# Designing a minibinder against a Methylobacterium phosphodiesterase

A patch of protein surface that mixes leucines, a tyrosine and a proline with a lysine and a glutamate poses a chemical problem: how much should a binder rely on nonpolar packing, and how much on hydrogen bonds and charge? Here the patch belonged to a 3',5'-cyclic-nucleotide phosphodiesterase from Methylobacterium.

Target sequence: MLGAVLLPSSAVLLPSGALAQATPIRELLKLSCTGDYLEHCSMHPPGGPEVEACFRENIRKLSPDCAQAIRTYQRQKKSGR

Starting minibinder, 78 residues: QNMAPFRTPEGKKTKKIVIAMALGIMKKILELKAQGISADEIKKIIMKIVSKQLPALNKDGQQLHLKFTQFLFAMYLN

Modelled complex:
């Protein structure tokens, strides 16, 4: 009977994390942020410190999906991934 | 490329139109990639679409649309 107690309901909950693992974070950034880059930051070459600063300065103007992708990227970067 | 024409009120409208066109182009590239179509064939399809879109734009908008299209090719097809 101990086995039944050790089956927490969360064991079958592999939610949105599995979807995130299907798309590398760099591809998610590109898909989510291309429009915001073209609108706000296209005067800078992509992938440099100028674009990072531009996104930071315009963070409130970015689409929700782009802003979320940036937060995910920053969190994973701190985790060494 | 000189971005000063796009900072005026009229230029901002042109830029918004070009960005909307470029996002449509991005989505089309991704659809064609998902179908397994080669990068060379995707570029041909996209340039036909872009050529049909260019007459709706003034000269500054046409140059920006071509620049953004080349950016999308580099980003998603190379």
């Amino acid at each position: 009977m101990l086995g039944a107690v050790l089956l927490p309901s969360s064991a079958v909950l592999l939610p949105s994390g599995a979807l995130a693992q299907a798309t590398p974070i760099r591809e998610l950034l590109k898909l989510s942020c291309t429009g915001d880059y073209l609108e706000h930051c296209s005067m800078h070459p992509p992938g440099g410190p100028e674009v990072e600063a531009c996104f930071r300065e315009n963070i409130r103007k970015l689409s929700p999906d782009c802003a979320q992708a940036i937060r995910t990227y920053q969190r994973q970067k701190k985790s060494g991934r | 490329q000189n971005m000063a024409p796009f900072r005026t009120p009229e230029g901002k409208k042109t830029k918004k139109i070009v960005i909307a066109m470029a996002l449509g182009i991005m989505k089309k590239i991704l659809e064609l990639k998902a179908q397994g179509i080669s990068a060379d064939e995707i570029k041909k399809i996209i340039m036909k679409i872009v050529s049909k879109q260019l007459p709706a734009l003034n000269k500054d908008g046409q140059q920006l649309h071509l620049k953004f299209t080349q950016f999308l090719f580099a980003m998603y097809l190379n």

The binder met the site with helices 1 and 3. All structures and outcomes were computed, with nothing measured in a lab. Each trial altered the best design so far, called the incumbent, and its substitutions were kept only where noted.

Trial 1. V became I at position 18 in helix 1, where the valine had no steady target contact. The target was predicted to be engaged better, and this design became the incumbent. The isoleucine made no steady contact either, leaving the gain unexplained.

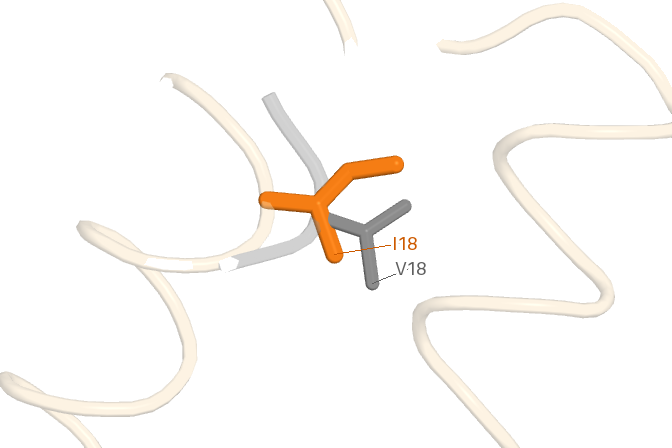
V to I at position 18, with the old side chain gray and the new orange; target residues, blue elsewhere, are too distant to appear. In every panel, a dashed line is a polar contact in that particular model; the text goes by what most predictions agree on, which may be fewer bonds.

Trial 2. Three substitutions came together: A to G at position 56 in helix 2, and F to Y at 68 and M to I at 75 in helix 3. A56 had no steady contact, while F68 touched target L38 and M75 touched target K30 and P46. Modelled binding increased, and all three were kept. G56 still lacked steady contact, Y68 added a hydrogen bond to L38's backbone, and I75 added a backbone hydrogen bond to K30 and contact with target Y37. No single substitution could be credited.

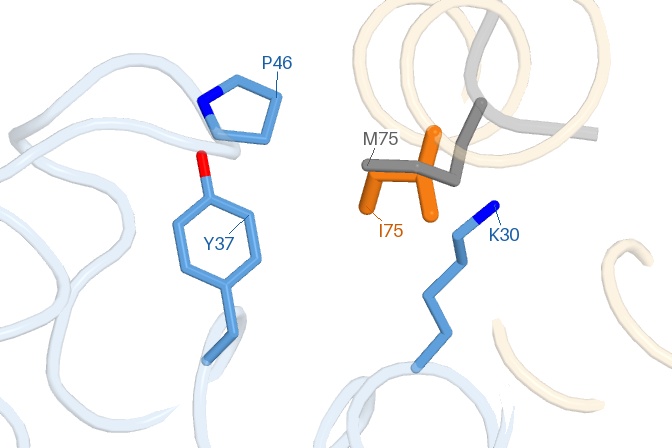
M to I at position 75, with target K30, Y37 and P46.

Trial 3. A became I at position 22 in helix 1, where the alanine grazed target L38. The result was a poorer predicted binder than the incumbent. The isoleucine also only grazed L38, while binder K67 and F71 lost contact with target S42. The extra bulk may have shifted the fit.

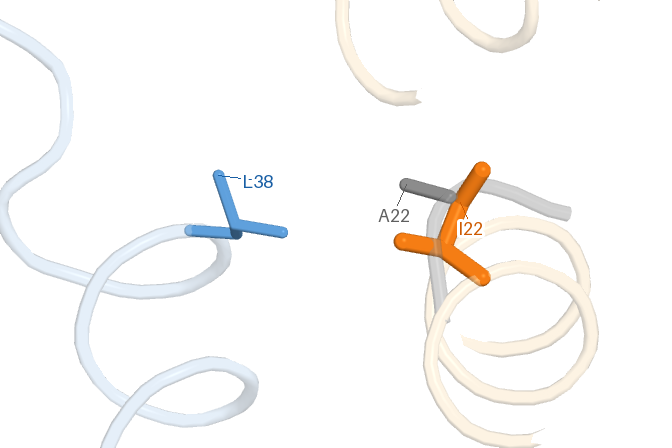
A to I at position 22, beside target L38.

Trial 4. I became R at position 19 in helix 1, Y became L at 68, and F became S at 71. On the target, I19 had touched L38 and E39, Y68 had held L38, and F71 had covered Y37, S42 and P46. Predicted binding was greatly weakened. R19 formed a salt bridge with E39, L68 touched L38, and S71 hydrogen-bonded to Y37. The polar links perhaps failed to replace nonpolar surface, though the causes could not be separated.

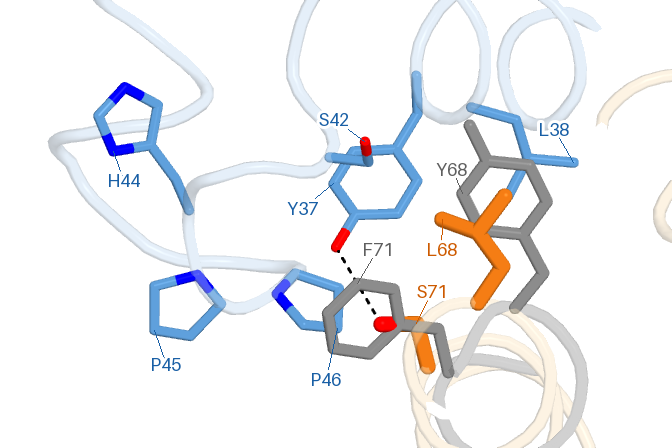
F to S at position 71 and Y to L at 68, near target Y37, L38, S42 and P46.

Trial 5. Y became I at position 68, replacing a ring that lay against target L38 and hydrogen-bonded to its backbone. The prediction was much weaker binding. The isoleucine still touched L38, but the bond vanished, as did neighboring contacts with target S42 and Y37. A shorter, branched side chain probably filled this space poorly.

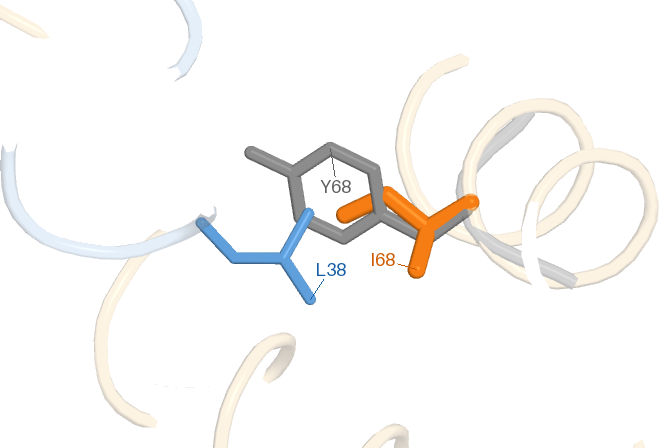
Y to I at position 68 beside target L38, with the old binder laid onto the new pose.

Trial 6. I became H at position 19, which had rested on target L38 and E39. The target was engaged far worse in the prediction, and the binder could not be placed reliably. A polar ring may have been ill suited to a spot bordering a leucine.

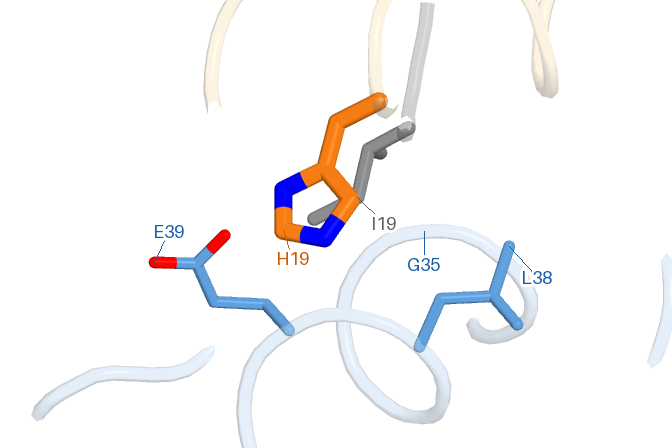
I to H at position 19, with target G35, L38 and E39.

Trial 7. I to H at position 19 was combined with Y to T at 68 and Y to L at 76. I19 and Y68 had shared target L38, while Y76, in helix 3, had hydrogen-bonded to target T34 and the backbone of K30. Modelled binding decreased sharply, with no trustworthy pose to inspect. The histidine alone had done likewise, so the other substitutions could not be judged.

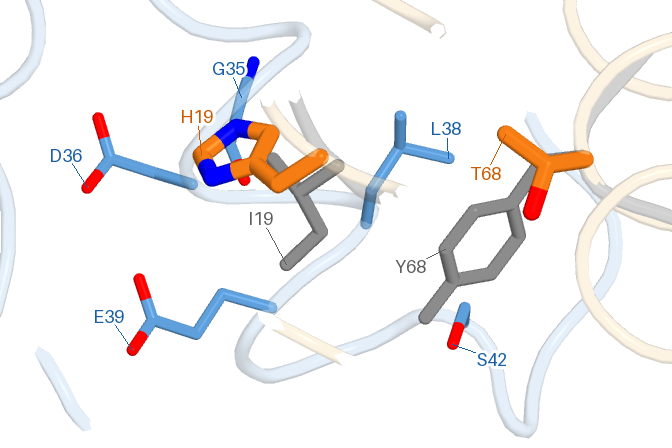
I to H at position 19 and Y to T at 68, laid onto the incumbent's pose near target G35, L38, E39 and S42.

Trial 8. L became H at position 23 in helix 1, Y became H at 68, and Y became Q at 76. Their target partners had been T34 and G35 for L23, L38 for Y68, and K30 and T34 for Y76. This made a far poorer predicted binder. H23 retained G35 and H68 retained L38, but Q76 only brushed its partners. Together, the more polar side chains likely covered the site less well.

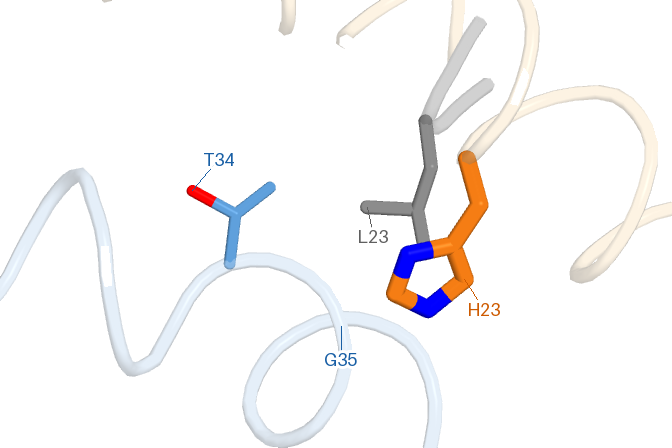
L to H at position 23, with target T34 and G35.

Trial 9. Y became G at position 68, F became Q at 71, and I became E at 75. The old residues had spanned target K30, Y37, L38, S42 and P46. Computed binding was severely weakened, and no reliable pose emerged. Helix 3 had presumably lost too much of its nonpolar face.

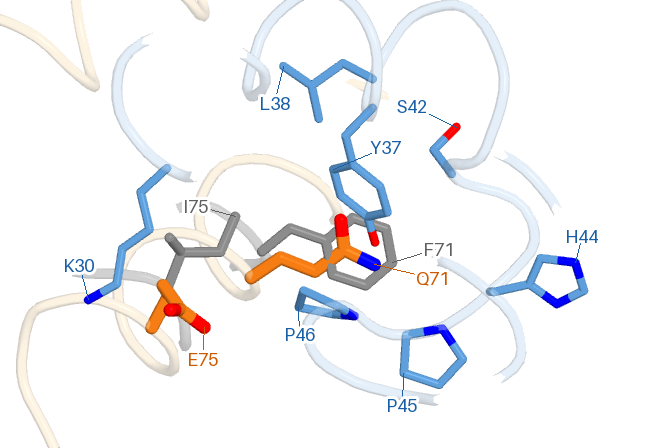
I to E at position 75 and F to Q at 71, laid onto the incumbent's pose near target K30, Y37, S42 and P46.

Trial 10. F became L at position 71, where the ring had covered target Y37, S42 and P46. The substitution was predicted to strengthen binding and joined the incumbent. The leucine kept Y37 and S42 and traded P46 for target L38, which binder I19 no longer touched. A smaller hydrophobic side chain may have nestled in more easily.

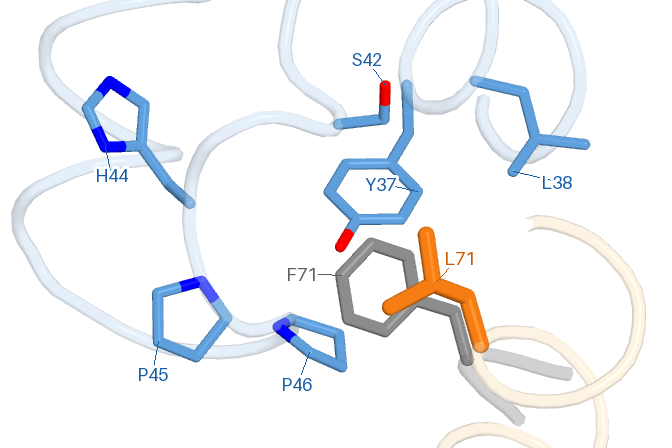
F to L at position 71, with target Y37, L38, S42 and P46.

Trial 11. I became D at position 75, which had lain against target K30, Y37 and P46. In the model, the target was engaged worse than by the incumbent. The aspartate formed a salt bridge with K30 and kept P46 but lost Y37. Pairing charges probably did not repay the lost packing and the cost of shedding water.

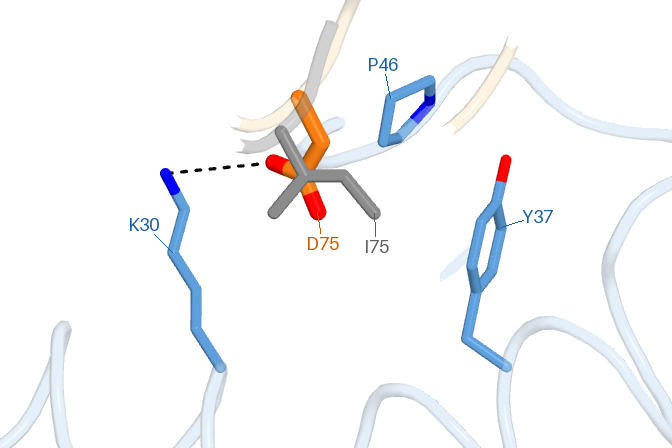
I to D at position 75, with target K30, Y37 and P46.

Trial 12. Y returned to F at position 68, removing the hydroxyl from a residue hydrogen-bonded to target L38's backbone. Modelled binding was essentially unaffected, and the tyrosine stayed. The phenylalanine touched L38 without the bond. Alongside trial 5, this suggested that the ring was what mattered.

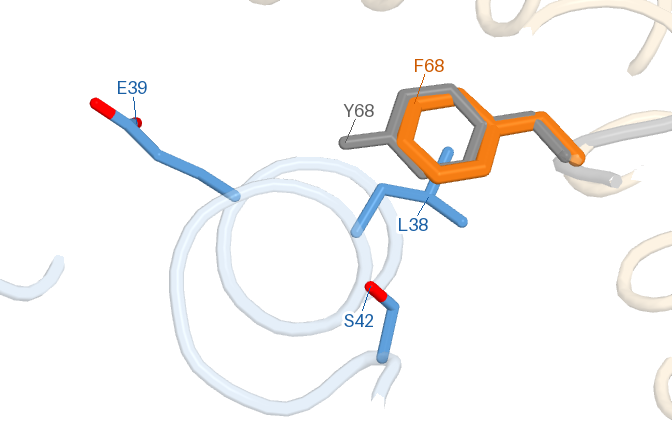
Y to F at position 68, with target L38, E39 and S42.

Trial 13. Y became F at position 76, where the tyrosine leaned on target K30 and hydrogen-bonded to its backbone and to T34. The result was a roughly equivalent predicted binder, so the incumbent stood. The phenylalanine kept only the packing against K30, implying that the hydrogen bonds added little.

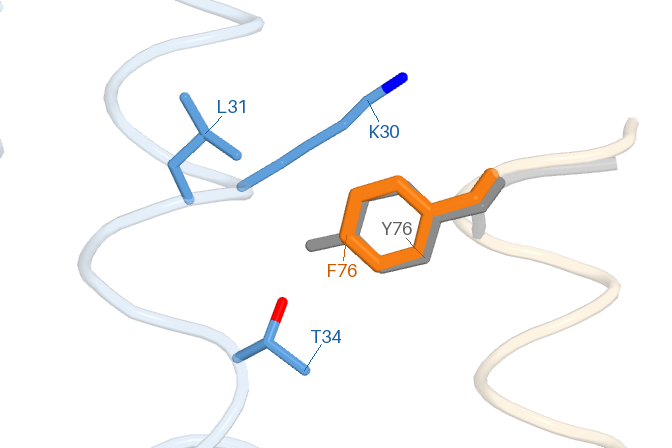
Y to F at position 76, with target K30, L31 and T34.

Trial 14. Y became E at position 76, replacing the same ring beside target K30 and T34. Predicted binding was weakened. The glutamate made a salt bridge with K30 but no longer lay against it, and binder I75 lost its backbone hydrogen bond. A ring along the lysine's hydrocarbon stem seemed more useful than an opposite charge.

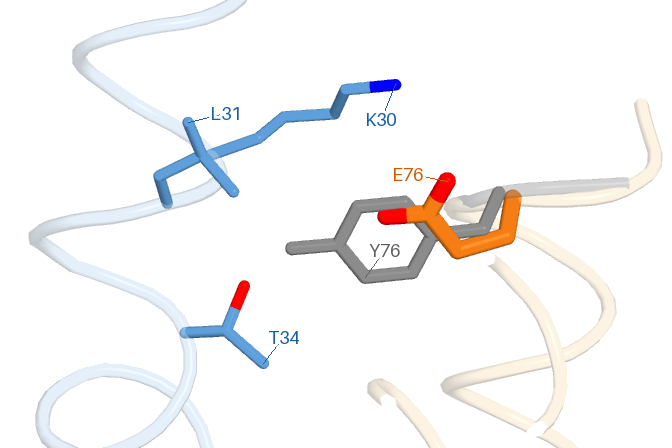
Y to E at position 76, with target K30, L31 and T34.

Trial 15. I became E at position 75, again replacing the residue that met target K30, Y37 and P46. Binding was expected to weaken greatly. The glutamate touched K30 and P46 and formed a salt bridge with K30, but lost Y37. As with aspartate, charge probably suited this spot poorly, though the contacts did not explain the larger drop.

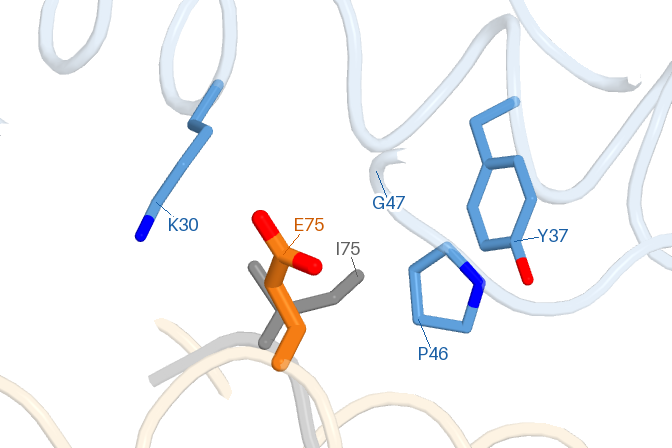
I to E at position 75, with target K30, Y37, P46 and G47.

Trial 16. H became F at position 65, a helix 3 site without steady target contact. The target was predicted to be engaged about as well, and the histidine stayed. Binder I19 regained target L38, but the phenylalanine found no lasting partner, so it likely had little to contribute.

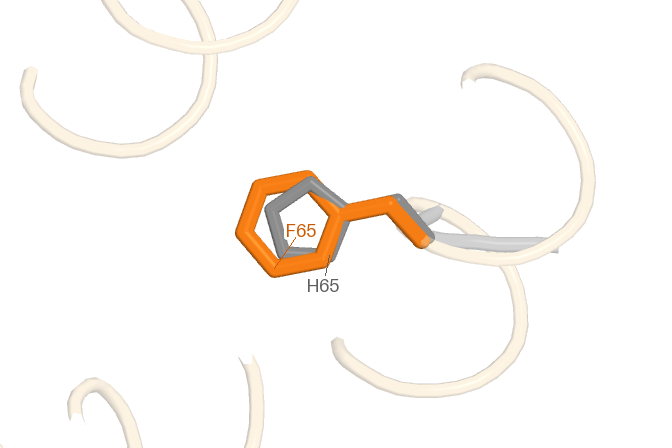
H to F at position 65, with no target residue near enough to draw.

Trial 17. L became S at position 72 in helix 3, where the leucine only skimmed target T34. Modelled binding decreased. The serine had no steady target contact. So small a contact change hardly explained the result, and the leucine may have supported the binder's own fold.

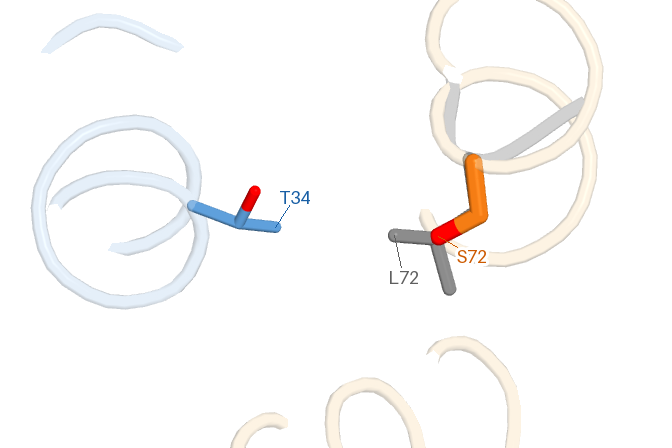
L to S at position 72, beside target T34.

Trial 18. A became Q at position 74 in helix 3, where the alanine just reached target P46. This gave a roughly equivalent predicted binder and was not kept. The glutamine made fuller contact with P46, perhaps too near the interface's edge to matter.

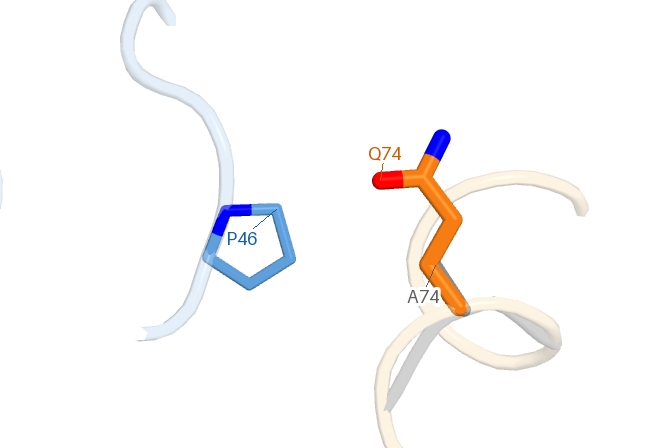
A to Q at position 74, beside target P46.

The best design was the incumbent from trial 10: QNMAPFRTPEGKKTKKIIIAMALGIMKKILELKAQGISADEIKKIIMKIVSKQLPGLNKDGQQLHLKYTQLLFAIYLN

It carried V to I at position 18, A to G at 56, F to Y at 68, F to L at 71 and M to I at 75. Its interface was confidently modelled, and its predicted binding was far better than the starting design's.

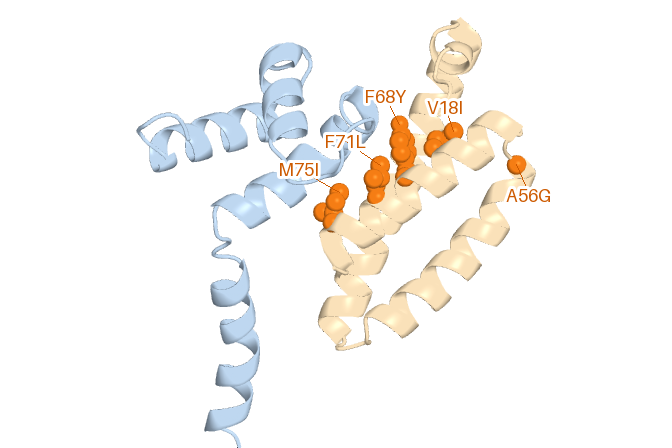
The final complex, with the target pale blue, the binder pale orange and side chains that differ from the start as orange spheres.

The predictions favored a largely nonpolar face on helix 3: tyrosine or phenylalanine at 68 against target L38, leucine at 71 across target Y37, L38 and S42, isoleucine at 75 among target K30, Y37 and P46, and tyrosine or phenylalanine at 76 along K30. On helix 1, they favored isoleucine at 19, which met target E39 alongside binder K15, while binder L23 and M26 covered target T34. The things to avoid were histidine at 19, isoleucine at 22 or 68, serine at 72, and acids at 75 or 76, where even a salt bridge to the target's lysine came with weaker predicted binding.